# Exploring a minibinder's interface with a PadR-like regulator

A phenylalanine on a helix is the landmark of this site on the target, a PadR-like family transcriptional regulator from Alphaproteobacteria. Facing it is a helical minibinder of 81 residues.

Target sequence: MSKIPELTTAEQQTLLAIMIQHPNAYGVSIRDEIKKRTDREYSFGSIYAVLERLEDRGLISSREGEATAARGGRKKQYFAITGPGQLALQASLRALDAMRDGLEIEGASA

Starting binder: GPEEIFEAKLAALEEIAREAVRLMGNGEFSRRKGERLMREIDELQFPDENFELVRSLIKDAATGRRSPAFIRRVLERWLAL

The predicted pose of the binder on its target:
């Protein structure tokens, strides 16, 4: 395995949610995406802690979105995965694939 | 109309967030004060993603799941948008 930063489960899920929602991922939508897909309900404090760690490590970047006019919208901080973030995510998923090699996990899709 | 009602409730939510930030910054934040602020949010009776966000952040600080210092930074950034 390369010397790319290791990722926790929450970090992997957050990076994936950001990629799913590109280019409009923000804290609330990220938490909701993870809940929708995995039934894991992270608190917003937990999501922002993950986002802060990922940003500090250069694995995501952020930008302030433009003001949203409709329905008294509020500006949002949007997140995008970086090149290093994609490499870290890829390495993490490939490590899981290596651990699964030759295994069969039956009934997991039920 | 509905947009003015939403904006008024959002402004009220922002004031609650500012109070949370003040309490977290001066060492006066406590579980009891956090629970009061969460109740004030609930009394606005207009659920929206911003209300859920601010309420959850205050709850994390009140229950000790995250430090008040960390939650204060998150709320300050949200308020600055």
């Amino acid at each position: 395995m390369s010397k790319i930063p290791e990722l926790t489960t929450a970090e992997q899920q957050t990076l994936l949610a950001i990629m799913i929602q590109h280019p409009n991922a923000y804290g609330v939508s990220i938490r909701d995406e993870i809940k929708k897909r995995t039934d894991r309900e992270y608190s917003f404090g937990s999501i922002y802690a993950v986002l802060e760690r990922l940003e500090d490590r250069g694995l995501i970047s952020s930008r302030e979105g433009e003001a949203t006019a409709a329905r008294g919208g509020r500006k949002k901080q949007y997140f995008a995965i970086t090149g290093p973030g994609q490499l870290a995510l890829q390495a993490s998923l490939r490590a899981l694939d290596a651990m699964r090699d030759g295994l069969e996990i039956e009934g997991a899709s039920a | 109309g509905p947009e003015e009602i939403f904006e008024a409730k959002l402004a009220a939510l922002e004031e609650i967030a500012r109070e949370a930030v003040r309490l977290m910054g001066n060492g006066e934040f406590s579980r009891r004060k956090g629970e009061r602020l969460m109740r004030e949010i609930d009394e606005l009776q207009f659920p929206d993603e911003n209300f859920e966000l601010v309420r959850s952040l205050i709850k994390d600080a009140a229950t000790g799941r995250r430090s008040p210092a960390f939650i204060r930074r998150v709320l300050e950034r949200w308020l600055a948008l």

All structures and binding changes here are computed predictions, not measurements. Each mutant makes one substitution in the running best, which at first is the starting binder.

## 1. V74Q

Is V74Q, in the binder's fourth helix, a gain, a loss or a wash?

Result: A large predicted loss. The valine rests against target Y48, whereas the mutant cannot be placed reliably on the target. A longer, polar side chain may be a poor partner for this aromatic surface.

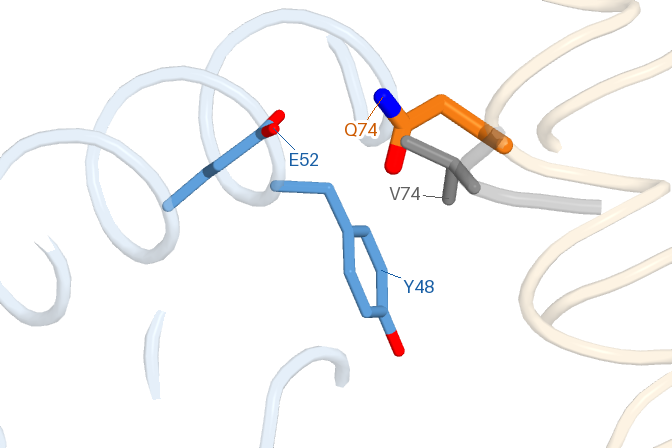
V74Q is shown with the old side chain in gray, the new one in orange and target Y48 and E52 in blue. These views use one predicted model apiece and draw its polar contacts as dashes; the text goes by what most predictions agree on, which may be fewer bonds.

## 2. L53I

How should L53I, in the third helix, rank against the running best?

Result: About level in predicted binding, so it is not kept. Leucine touches target V28, F44 and Y48, while isoleucine reaches only V28 and F44. Keeping a nonpolar side chain of the same size appears to be enough.

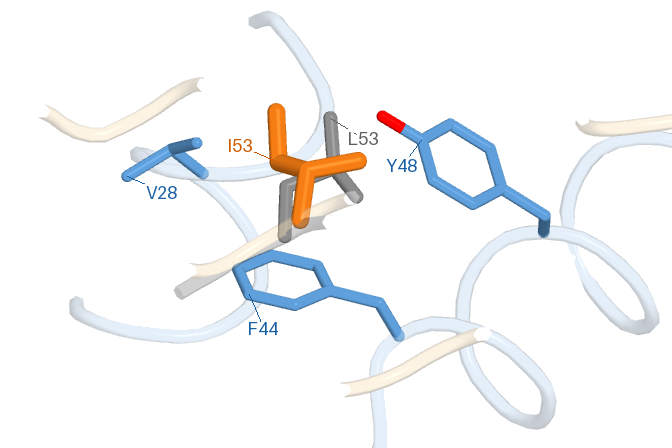
L53I is shown with target V28, F44 and Y48.

## 3. L10Y

Is binding preserved, improved or reduced by L10Y in the first helix?

Result: Reduced, by prediction. Leucine only grazes target G72; tyrosine lies against it and hydrogen bonds to target R74, while binder E7 loses touch with that glycine. Fitting in the bulky ring may cost more than the new bond returns.

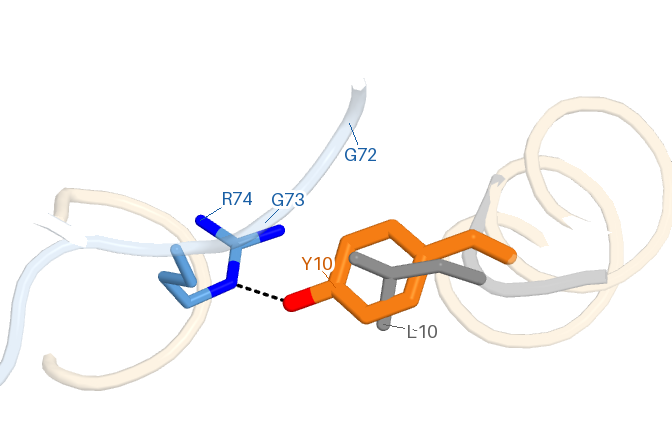
L10Y is shown with target G72, G73 and R74.

## 4. E14D

What would you expect from E14D in the first helix?

Result: Expect much weaker binding. The glutamate forms a salt bridge with target R74, and with aspartate no dependable complex emerges. Aspartate has the same charge but is one carbon shorter, which suggests that reach matters here.

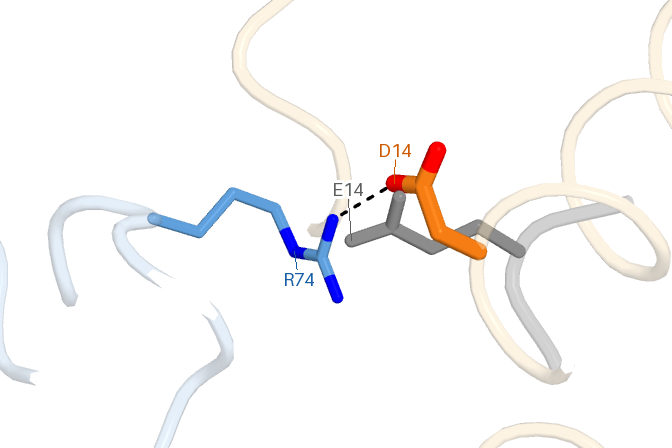
E14D is shown with target R74.

## 5. E49R

How does E49R, in the third helix, affect complex formation?

Result: It is predicted to be strongly disfavoured. The glutamate lies against target Y26 and V28 and hydrogen bonds to the tyrosine; the mutant has no convincing bound arrangement. Reversing the charge near target R31 and K76 is a plausible cause.

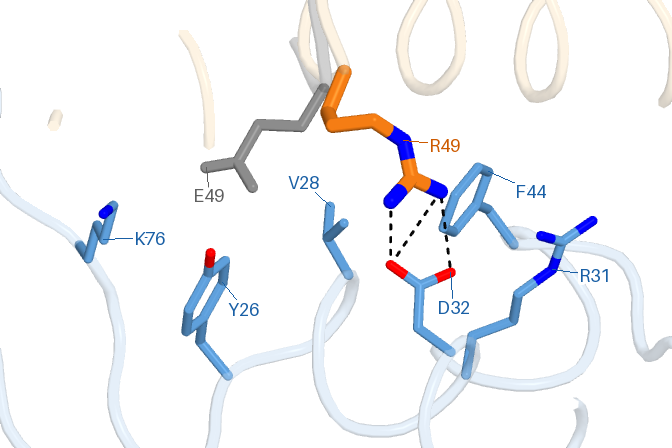
E49R is shown with target Y26, V28, R31, D32, F44 and K76.

## 6. N50D

A quick check on N50D, in the third helix: gain, loss or wash?

Result: A predicted gain, and N50D joins the running best. Asparagine only brushes target R74, whereas aspartate forms a salt bridge with target R71. Binder L81 also gains a backbone hydrogen bond with target K75, though it loses contact with target K76. Adding negative charge with little change in shape probably suits this basic loop.

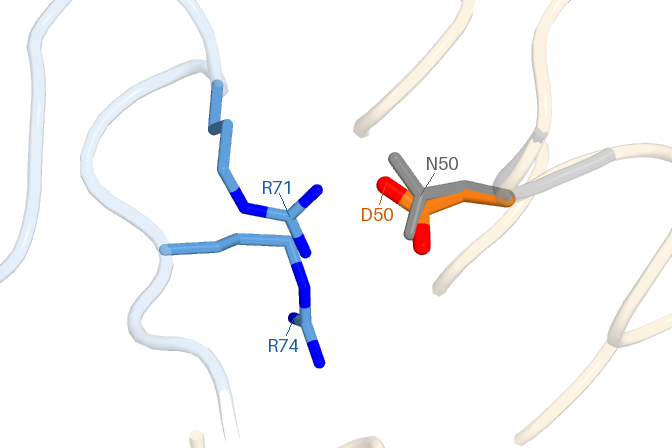
N50D is shown with target R71 and R74.

## 7. L81Q

Where does L81Q, at the binder's C-terminus, rank against the running best?

Result: Below it in predicted binding. Leucine sits against target E64 and K75 and shares a backbone hydrogen bond with the lysine. Glutamine merely skims target R74 through Q77, suggesting that a nonpolar side chain helps seat the end of the chain.

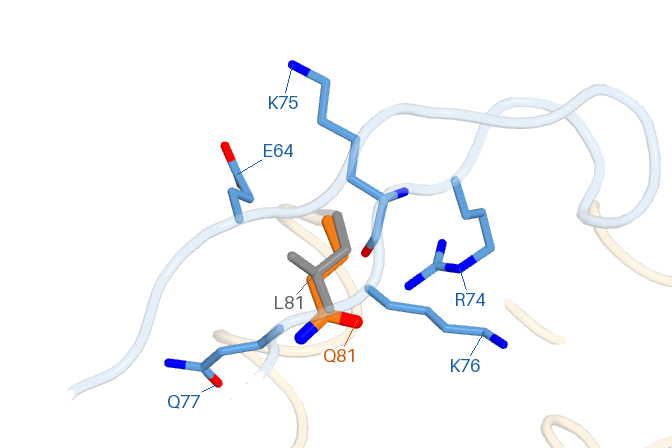
L81Q is shown with target E64, R74, K75, K76 and Q77.

## 8. V74Q

With N50D in place, does V74Q preserve, improve or reduce binding?

Result: Predicted binding is reduced. Glutamine keeps the valine's contact with target Y48, but the interface shifts elsewhere. Binder D50 loses its salt bridge to target R71, and binder L81 its backbone bond to target K75. New contacts, including a hydrogen bond from binder E49 to target T68, apparently fail to compensate.

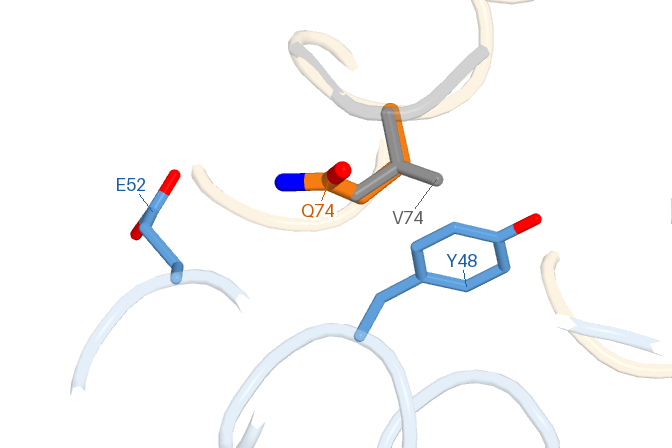
V74Q is shown with target Y48 and E52.

## 9. N26D

What would you expect if N26D were applied to the first helix?

Result: Expect stronger binding, so N26D is carried forward with N50D. Neither asparagine nor aspartate makes a lasting contact with the target, and the contacts do not explain the gain. A longer-range charge effect or a change within the binder is possible.

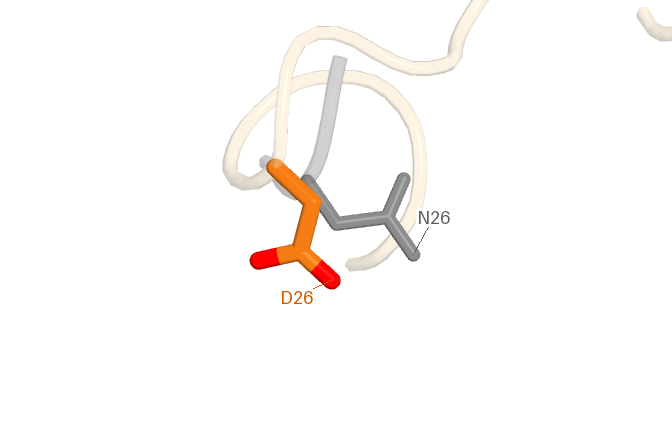
N26D is shown with no target residue close enough to be drawn.

## 10. L10H

What is the outlook for complex formation with L10H?

Result: It is predicted to be disfavoured. In the running best, this first-helix leucine now leans on target R74. Histidine makes no persistent contact, and a salt bridge between binder D48 and target R71 disappears. Together with L10Y, this suggests that an aliphatic side chain fits better than a ring bearing polar atoms.

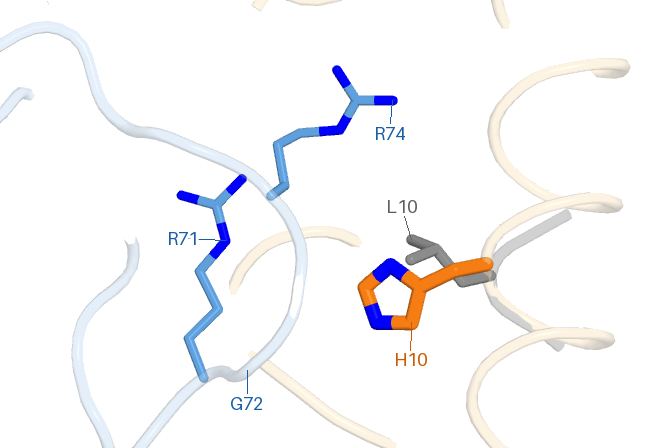
L10H is shown with target R71, G72 and R74.

## 11. L79M

Gain, loss or wash for L79M in the fourth helix?

Result: A large predicted loss. Leucine and methionine both make only glancing contact with target R74, but in the mutant binder L10 no longer rests on that arginine. The contacts hardly account for so large a drop; the flexible methionine may disturb how the binder's helices fit together.

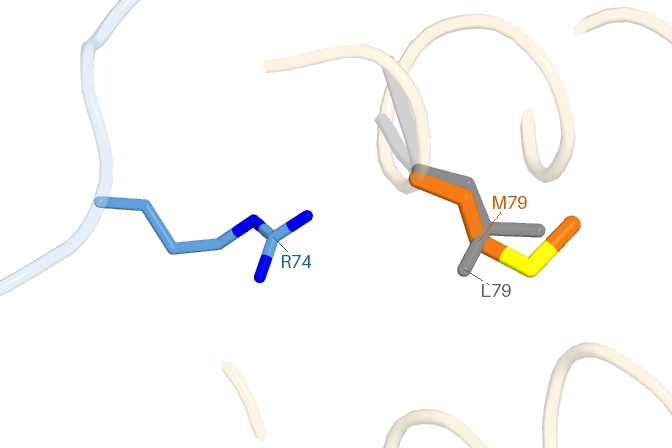
L79M is shown with target R74.

## 12. L57P

How should L57P, in the third helix, be ranked against the running best?

Result: Far below it in predicted binding. Leucine presses against target F44, and the mutant yields no trustworthy placement. Proline lacks the backbone NH that a helix uses for hydrogen bonding, so it probably distorts this central helix as well as removing nonpolar surface.

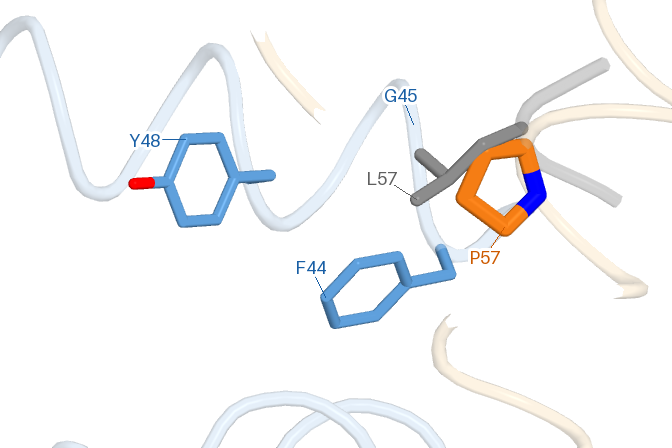
L57P is shown with target F44, G45 and Y48.

## 13. R66H

Is binding preserved, improved or reduced by R66H, in the loop before the fourth helix?

Result: Improved, by prediction, and R66H enters the running best. Arginine touches target G45, S46 and A49 and hydrogen bonds to the serine. Histidine gives up the alanine, keeps the rest and adds a hydrogen bond to the backbone of target S46. The compact ring may fit these small residues more closely.

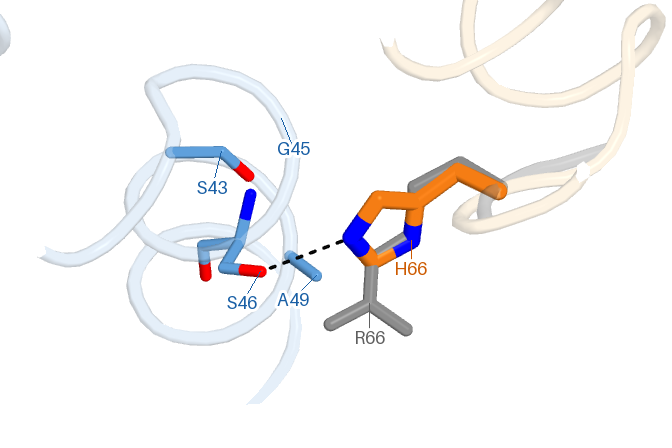
R66H is shown with target S43, G45, S46 and A49.

## 14. V74Q

What would you expect from V74Q now that N26D and R66H are also present?

Result: Expect weaker binding. Glutamine retains contact with target Y48 and adds a hydrogen bond to target E52. However, binder L53 parts from target V28, and the backbone of binder L79 loses its bond to target R74. Valine is preferred in every background tried, perhaps because its small size lets the surrounding interface settle.

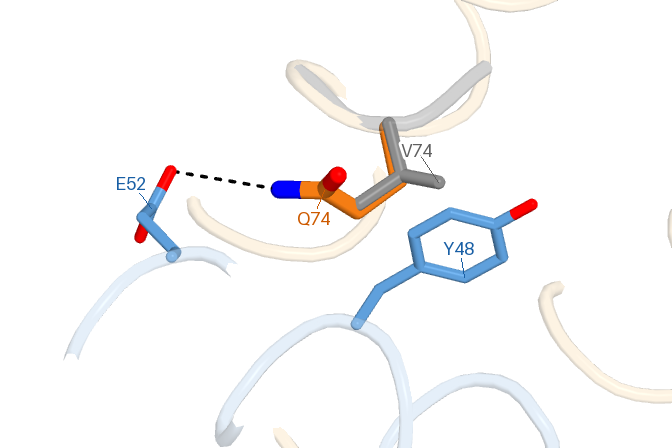
V74Q is shown with target Y48 and E52.

## 15. D48H

What does D48H, in the loop before the third helix, do to complex formation?

Result: It is predicted to leave it about unchanged, and is not kept. Aspartate forms a salt bridge with target R71, while histidine only grazes target A70 and R71. Binder E49 switches its salt bridge from target K76 to R71, which may make up for the loss.

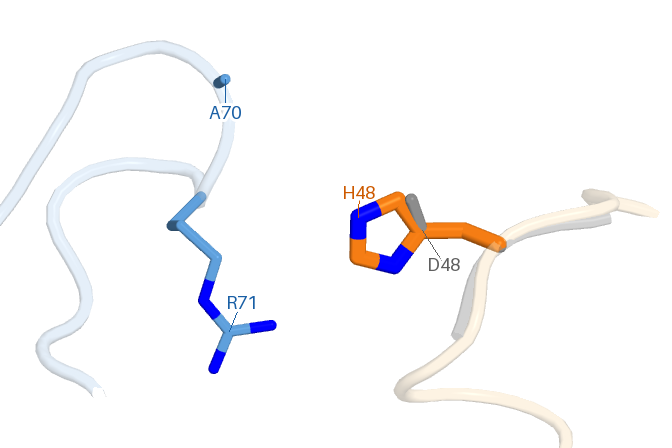
D48H is shown with target A70 and R71.

## 16. L81Q

On the present running best, is L81Q a gain, a loss or a wash?

Result: A predicted loss. Leucine lies against target E64, K75 and K76, whereas glutamine scarcely reaches target R74, K75 and Q77. The backbone bond from binder L79 to target R74 also goes. As before, the polar replacement seems to loosen the binder's tail.

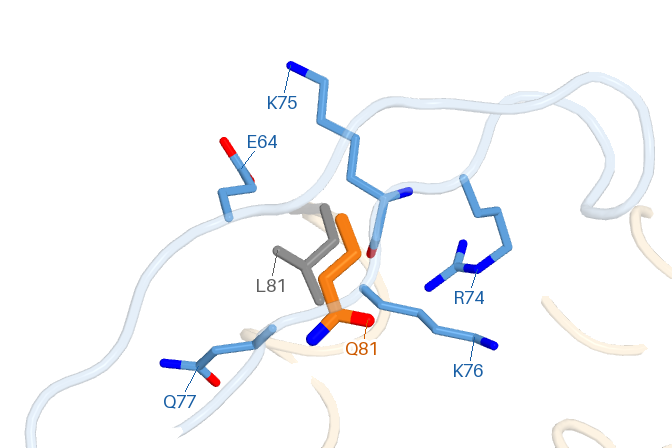
L81Q is shown with target E64, R74, K75, K76 and Q77.

## 17. L53H

Where should L53H, in the third helix, rank against the running best?

Result: Far below it in predicted binding. Histidine keeps the leucine's contacts with target F44 and Y48 but loses V28, and binder L79 loses its backbone bond to target R74. Since isoleucine is tolerated, the likely problem is a flat, polar ring in a hydrophobic patch.

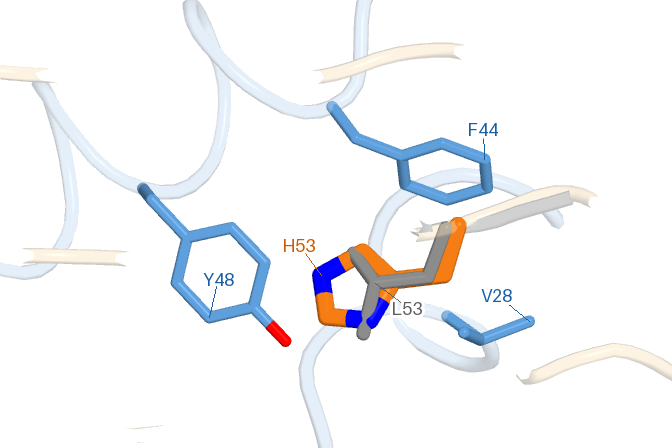
L53H is shown with target V28, F44 and Y48.

## Which design is best overall?

The design carrying N26D, N50D and R66H ranks far above the start in predicted binding, and its interface is modelled with confidence.

Final binder: GPEEIFEAKLAALEEIAREAVRLMGDGEFSRRKGERLMREIDELQFPDEDFELVRSLIKDAATGRHSPAFIRRVLERWLAL

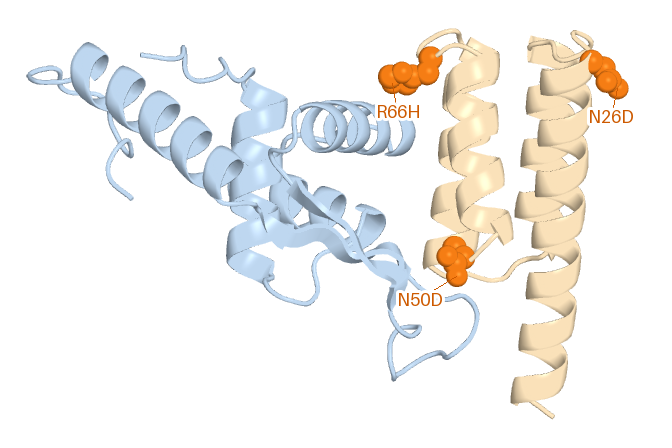
The final complex is shown with the target in pale blue, the binder in pale orange and the side chains that differ from the start as orange spheres.

## What does this target want from a binder?

The predictions favour a nonpolar centre over target V28, F44 and Y48, supplied by binder L53, L57, F70 and V74. Leucine or isoleucine serves at binder position 53, and valine is preferred to glutamine at 74. Beside this centre, they favour histidine at binder position 66, hydrogen bonding to target S46. Binder E52, S56, D60 and R73 add polar contacts, though they, like F70, are never varied.

Toward the target's basic stretch of R71, R74 and K76, the predictions favour acidic binder residues: the full reach of glutamate at 14, glutamate at 49 and aspartate at 50. The charge at binder position 48 appears dispensable, while aspartate at 26 helps without a lasting contact. Leucine is the preferred residue among those tried at binder positions 10, 79 and 81.

The predictions argue against polar replacements at binder positions 53, 74 and 81, tyrosine or histidine at 10, a shorter acid at 14, arginine at 49, proline at 57 and methionine at 79. They also caution against judging a substitution by a new hydrogen bond alone, since L10Y and V74Q can each make one and still rank lower.